Interviewer: A tyrosine in a loop of the target, the Potamoivirus 2OG-Fe(II) oxygenase, meets both helices of a 64-residue minibinder.

The target is: MIYEFDSPFVYWKPVNNHQTIKDTLIPIIKSISENDGATVTVDGSTTTYYHQQYPYIDQEMLADIVYDPVKQMIEEREFDKPQQFEIDSFWWNNYQSGGKTRIHKHSRGDWSGIYLLHLEEPNTTTFFAQYGEAPNTGFMDQTKTMDEVGEGYVMLFPSFLQHCAQPSVNNRIIVSFDVICHYDRTPLMFSP

The starting binder is: MSDYAFKMANTIDRRIEQLQRKLDEAREMAADAADDPEELELLEEIIRNIEKQLAELREERRRQ

In silico complex, binder last:
């Protein structure tokens, strides 16, 4: 007899108002990139990950990029509805030719997202790996290169799912975020 | 329309907390990178940058 757990997944959809969001954010991203001490470059990717949250994102834009996609995913997957959710982190990466992000997972958050704000073709994509390094357990390596996803799409996935940005061929700008879901119940480890 | 309350943390204390977590993460990565001098040098630069940002935020909090 076998008991199976659910597998992790990647949910993707177009972001409403993508072109308007892009036209607003690209000049801001370029301005921040020109300000010394506002970004850092790691492996050919310039990022705000190690800096304070991006202050120029308004609520309507956050709803289009984060709230509506997360809400739609929860509803389509028929997950329990949270009481609220919080954006824990929100940043961007600007990849030039050869720029990459190494394979990693996020240690905080329930869901993580990647929005393809700007993608010059031809280019590489996000690579997902369920087990990361090859397991010694006889499980098949379950990996996915997201070739189906282009500019204007957001990808949502569990924060524990390993992923990377493969070395870029051309310019690629992504907006990334982590969310925490809050439920109207006491966590088990703090139950009275 | 508000089935899910939507919140982005923007208080000075929350910003300090977020940067402190990223500092802890970078320090852990630096400990794991002890055998890679180029990666360690980069991580040390990231750590100094975050420490500078935290110092500035804590000073701003004291002025409030």
């Amino acid at each position: 007899m076998i008991y199976e757990f659910d597998s992790p997944f990647v949910y993707w959809k177009p972001v409403n108002n993508h072109q308007t969001i892009k036209d607003t954010l690209i000049p801001i991203i370029k301005s921040i990139s020109e300000n010394d001490g506002a970004t850092v470059t790691v492996d050919g990717s310039t990022t705000t990950y190690y800096h304070q949250q991006y202050p120029y994102i308004d609520q309507e834009m956050l709803a289009d990029i984060v709230y509506d996609p997360v809400k739609q995913m929860i509803e389509e997957r028929e997950f329990d509805k949270p009481q609220q959710f919080e954006i824990d982190s929100f940043w961007w990466n600007n990849y030039q030719s050869g720029g990459k992000t190494r394979i990693h997972k996020h240690s905080r958050g329930d869901w993580s997202g990647i929005y393809l704000l700007h993608l010059e073709e031809p280019n590489t994509t996000t690579f997902f790996a369920q087990y990361g390094e090859a397991p010694n357990t006889g499980f098949m390596d379950q990996t996915k290169t997201m070739d189906e996803v282009g500019e204007g799409y957001v990808m949502l996935f569990p924060s524990f799912l390993q992923h990377c940005a493969q070395p870029s061929v051309n310019n690629r700008i992504i907006v990334s975020f982590d969310v925490i879901c809050h439920y109207d119940r006491t966590p088990l480890m703090f139950s009275p | 329309m508000s089935d899910y309350a939507f919140k982005m943390a923007n208080t000075i204390d929350r910003r300090i907390e977020q940067l402190q977590r990223k500092l802890d993460e970078a320090r852990e990565m630096a400990a794991d990178a002890a055998d890679d001098p180029e990666e360690l040098e980069l991580l040390e630069e990231i750590i100094r940058n975050i420490e500078k940002q935290l110092a500035e935020l804590r000073e701003e909090r004291r002025r409030q």

Designer: All structures and binding effects here are computed, not measured, and could be mistaken.

Interviewer: For tighter binding, is a binder with F to L at position 6, N to Y at 10 and L to W at 43 worth synthesizing?

Designer: Likely yes: predicted binding improves, making it the running best. W43 reaches target V42 and that tyrosine, Y50, whereas leucine had no lasting partner. L6 keeps only target Y67 of phenylalanine's contacts, and position 10 stays unengaged. The larger ring at 43 plausibly helps, though no substitution is isolated.

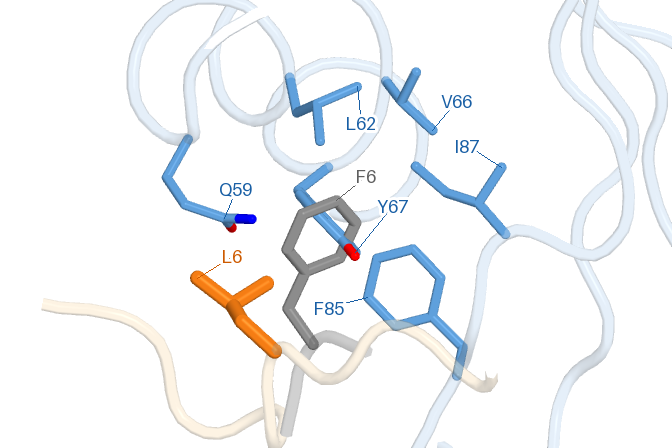
F to L at position 6 near target L62, Y67 and F85, with the old side chain gray, the new orange and target residues blue. In every panel, a dashed line is a polar contact in that particular model; only those that persist from model to model count as bonds in the text.

Interviewer: Summarise the consequence of S to E at position 2 with K to T at 7.

Designer: Unaltered predicted binding, so neither is kept. Position 2 trades contact with target K71 for a brush with K81. T7 hydrogen-bonds to target F85 backbone to backbone, which needs no particular side chain.

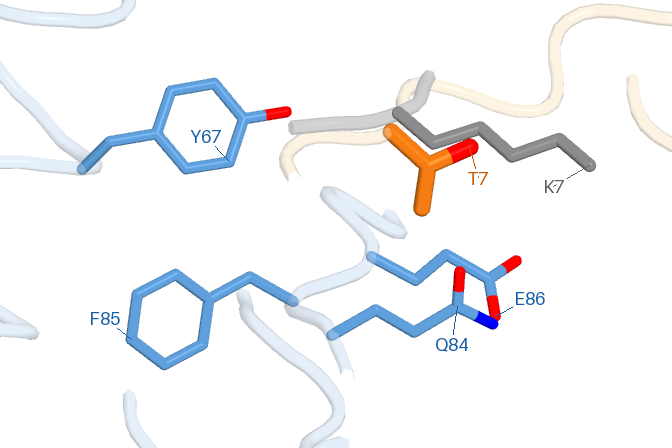
K to T at position 7 beside target Q84, F85 and E86.

Interviewer: Is it true that L to R at position 6 with L to F at 19 leaves binding unaffected?

Designer: No, predicted binding drops, and both leucines stay. R6 gains a salt bridge to target E86, and F19 touches target H51 as well as Q52. But the binder's second helix loses hydrogen bonds to H51 and Q52, which may outweigh those gains.

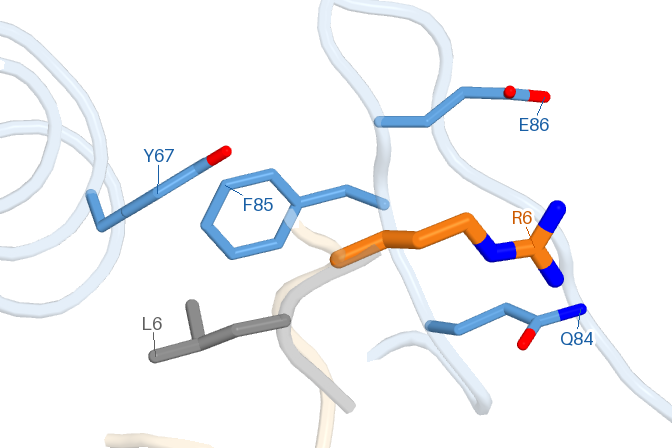
L to R at position 6 beside target Y67, F85 and E86.

Interviewer: Would one anticipate weaker binding from Q to R at position 18 with K to R at 22?

Designer: No, better binding is expected, and this mutant becomes the running best. On the first helix, R18 keeps the hydrogen bond to target D88's backbone and now lies against target Q53 and S89. R22 gives up target Y50 but adds hydrogen bonds to Y49 and S89. Arginine's reach and multiple donors probably suit this polar patch.

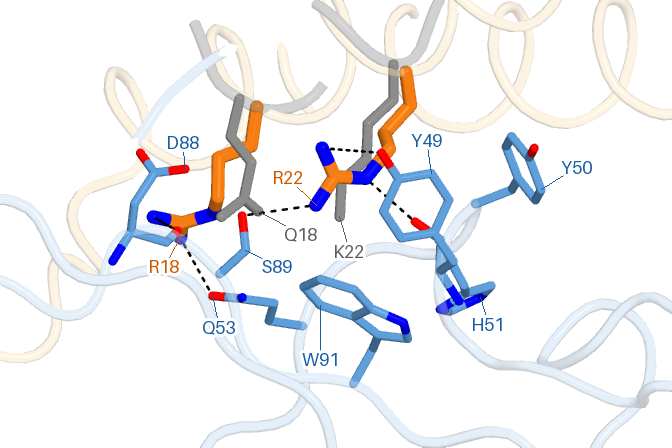
Q to R at position 18 and K to R at 22 among target Y49, Q53, D88 and S89.

Interviewer: Do Y to G at position 4, R to A at 14 and R to Y at 18 compromise binding?

Designer: No, the prediction matches the running best, which stands. Ring packing on target Y67 and F85 disappears, as does the salt bridge to E86. Y18 settles against target Y49, Q52 and S89, perhaps compensating.

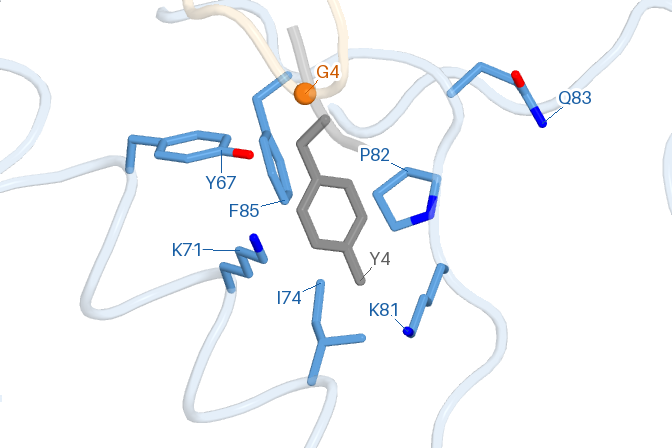
Y to G at position 4 near target Y67, K71 and F85.

Interviewer: Is L to V at position 6 worth making for tighter binding?

Designer: Probably not; modelled binding looks unchanged, so leucine stays. Valine rests on target Y67, which leucine only grazes in this comparison. Either modest hydrophobic side chain seems adequate on this strand.

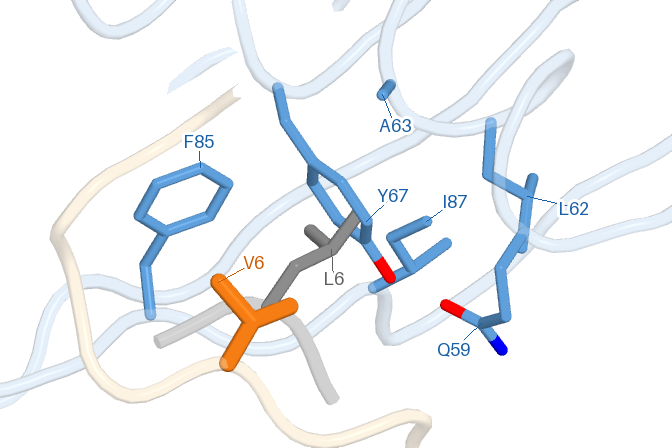
L to V at position 6 near target Q59, A63 and Y67.

Interviewer: Sum up the effect of R to I at position 15 with N to E at 49.

Designer: No predicted change, and neither carries forward. I15 replaces a hydrogen bond to target Q52 with packing, possibly an even trade. Position 49 only skims the target before and after.

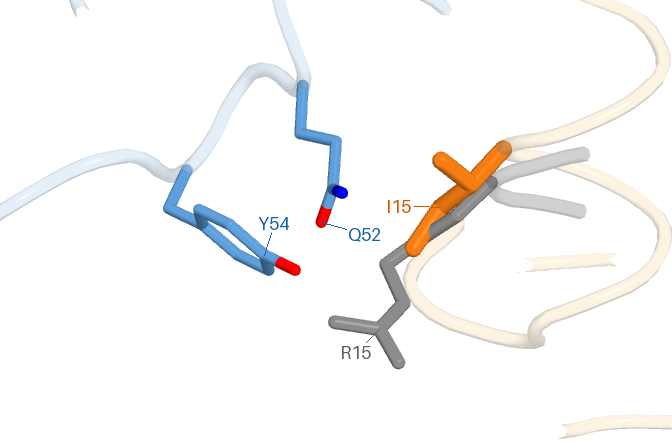
R to I at position 15 beside target Q52 and Y54.

Interviewer: Would Y to G at position 4 with A to E at 5 leave binding unaffected?

Designer: Yes, essentially, in the prediction, so the running best stands. Glycine loses tyrosine's contacts with target Y67 and F85, while the previously unengaged position 5 pairs with F85's backbone, which may offset that.

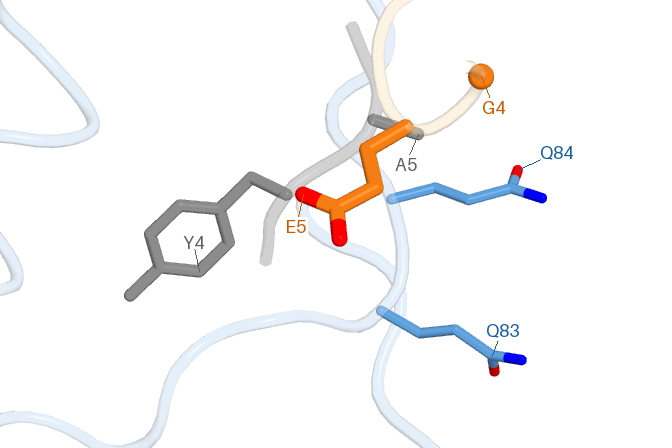
Y to G at position 4 and A to E at 5 near target Q83 and Q84, with the old binder laid onto the new pose.

Interviewer: Should one expect weaker binding from Y to W at position 4, A to L at 5 and E to D at 39?

Designer: No, comparable binding is predicted, and none is kept. W4 spreads across target K71, I74, K81 and P82, and L5 meets Q84 and F85. The shorter D39 loses the salt bridge to target R102, so gains and losses may cancel.

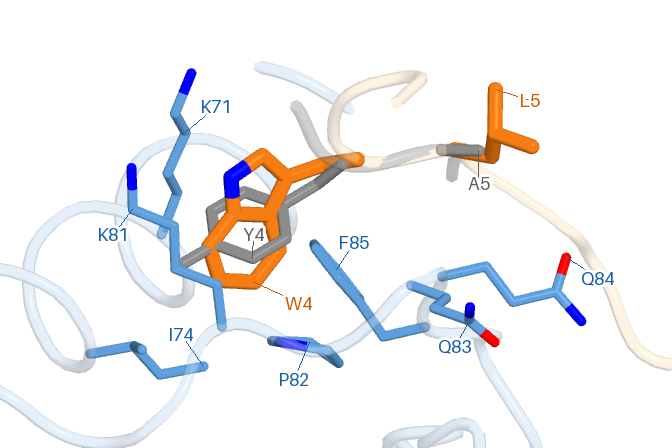
Y to W at position 4 and A to L at 5 near target I74, P82, Q84 and F85.

Interviewer: Do R to F at position 22, E to F at 25 and L to S at 42 compromise binding?

Designer: Yes, predicted binding is far worse, and the mutant is dropped. It cannot be placed reliably on the target, so its contacts are unknown. Phenylalanine side chains cannot make the earlier hydrogen bonds to target Y49 and S89, and serine offers V42 little hydrophobic surface. Any of these could contribute.

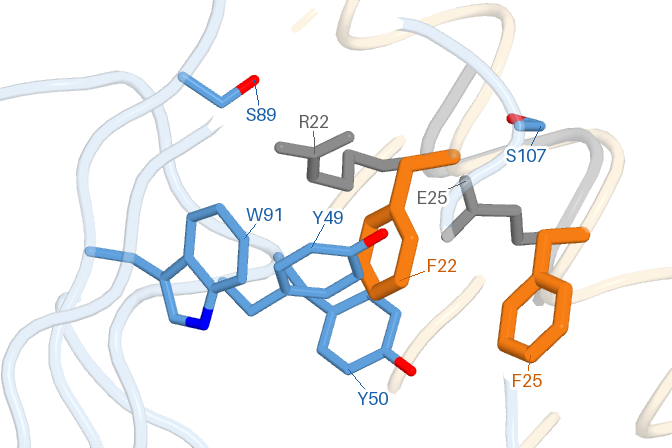
R to F at position 22 and E to F at 25 near target Y49 and S89, with the mutant laid onto the earlier pose.

Interviewer: Is L to W at position 6 with I to S at 46 worth synthesizing for tighter binding?

Designer: No, it is predicted to bind far worse, so neither stays. W6 touches much more than leucine, including target V66, I87 and V179, but the binder shifts. S46 hydrogen-bonds to target Y50's backbone while losing isoleucine's contact with V40. Bulk at 6, lost packing at 46, or both may be responsible.

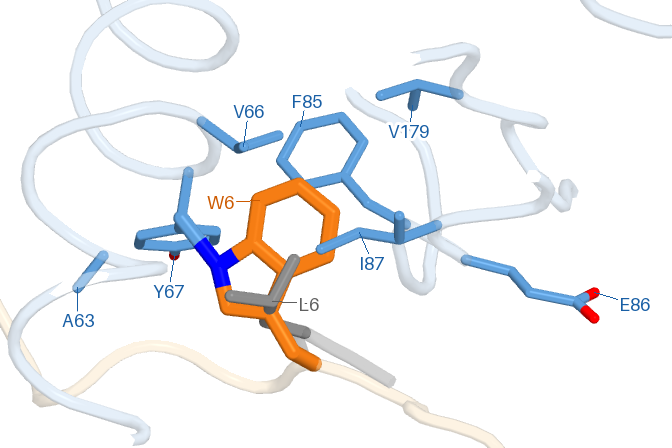
L to W at position 6 among target V66, Y67, I87 and V179.

Interviewer: Summarise what R to N at position 15 does.

Designer: It enhances predicted binding, giving a new running best. Arginine hydrogen-bonds to target Q52; asparagine lies against it and bonds to the backbone of target Q53. Isoleucine also packed there, in a mutant showing no gain, so that backbone bond may be the difference.

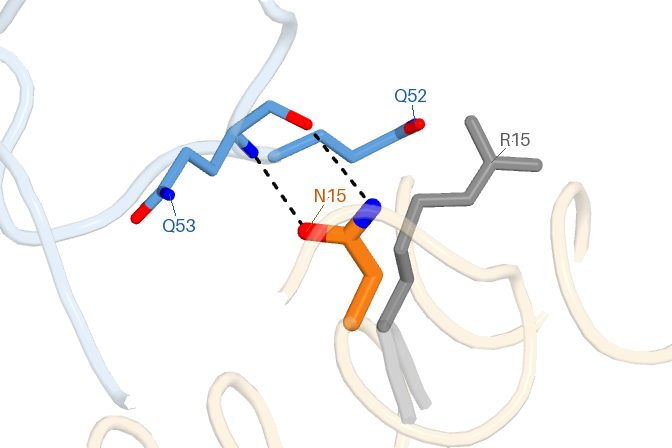
R to N at position 15 beside target Q52 and Q53.

Interviewer: Is it true that R to H at position 18 leaves binding unaffected?

Designer: No, computed binding falls, so arginine stays. Histidine hydrogen-bonds to target H51 and Q53 but loses D88 and S89. It may be too short to reach that strand, which tyrosine still touched.

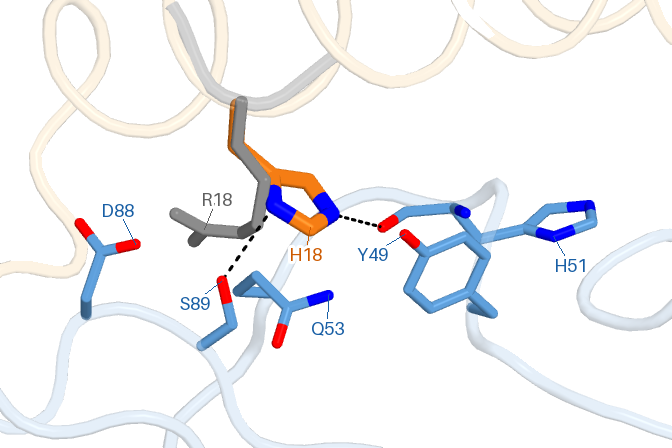
R to H at position 18 among target H51, Q53, D88 and S89.

Interviewer: Would one anticipate weaker binding from R to K at position 14 with E to D at 17?

Designer: No, similar binding is expected, and the running best stands. Both retain their charges and salt bridges, 14 to target E86 and 17 to target R108, though each now sits near a like charge.

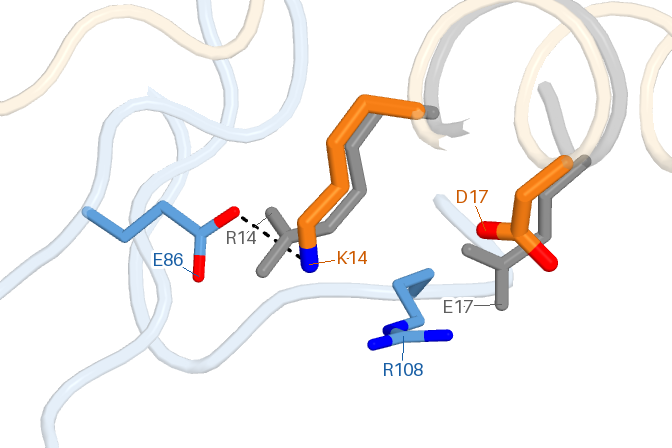
R to K at position 14 and E to D at 17 beside target E86 and R108.

Interviewer: Does M to L at position 8 with I to V at 12 compromise binding?

Designer: No, predicted binding is level, and neither is adopted. Position 8 swaps target L62 for I87 and F90, apparently an even hydrophobic exchange. Position 12 has no lasting target contact either way.

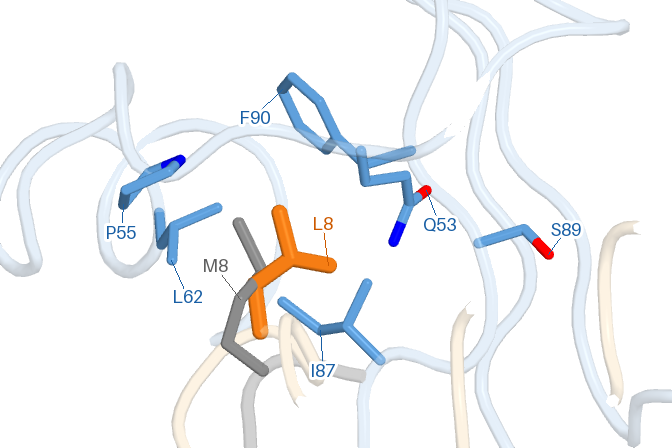
M to L at position 8 near target L62, I87 and F90.

Interviewer: Which design comes out best overall?

Designer: The one carrying L6, Y10, N15, R18, R22 and W43. It is predicted to bind far better than the start, with a confidently modelled interface.

Its sequence is: MSDYALKMAYTIDRNIERLQRRLDEAREMAADAADDPEELELWEEIIRNIEKQLAELREERRRQ

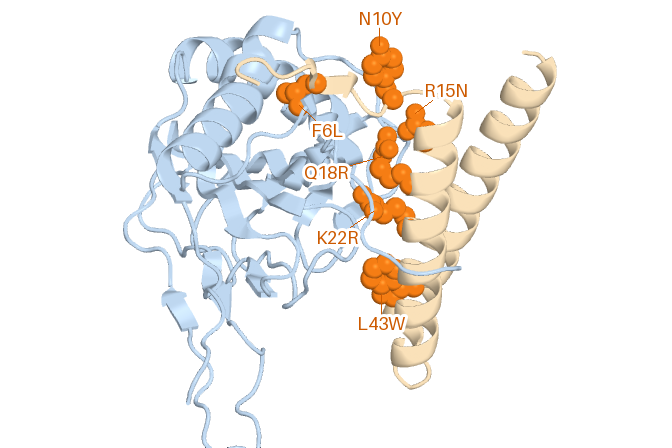
The final complex, with the target pale blue, the binder pale orange and side chains that differ from the start as orange spheres.

Interviewer: What does this target want from a binder?

Designer: The predictions favor hydrophobic cover for target V40, V42 and Y50, supplied here by binder L42, W43, I46 and I50. On the first helix they favor hydrogen bonders of suitable length: a short amide at 15 for target Q53's backbone, arginines at 18 and 22 for target D88, S89 and Y49, and E25 alongside. Binder 14 and 17 tolerate swaps that preserve charge, 6 and 8 accept modest hydrophobic residues, and 4 and 5 are permissive.

They disfavor histidine at 18. Arginine or tryptophan at 6, phenylalanine at 19, 22 or 25, and serine at 42 or 46 are also suspect, though each appears only alongside other substitutions.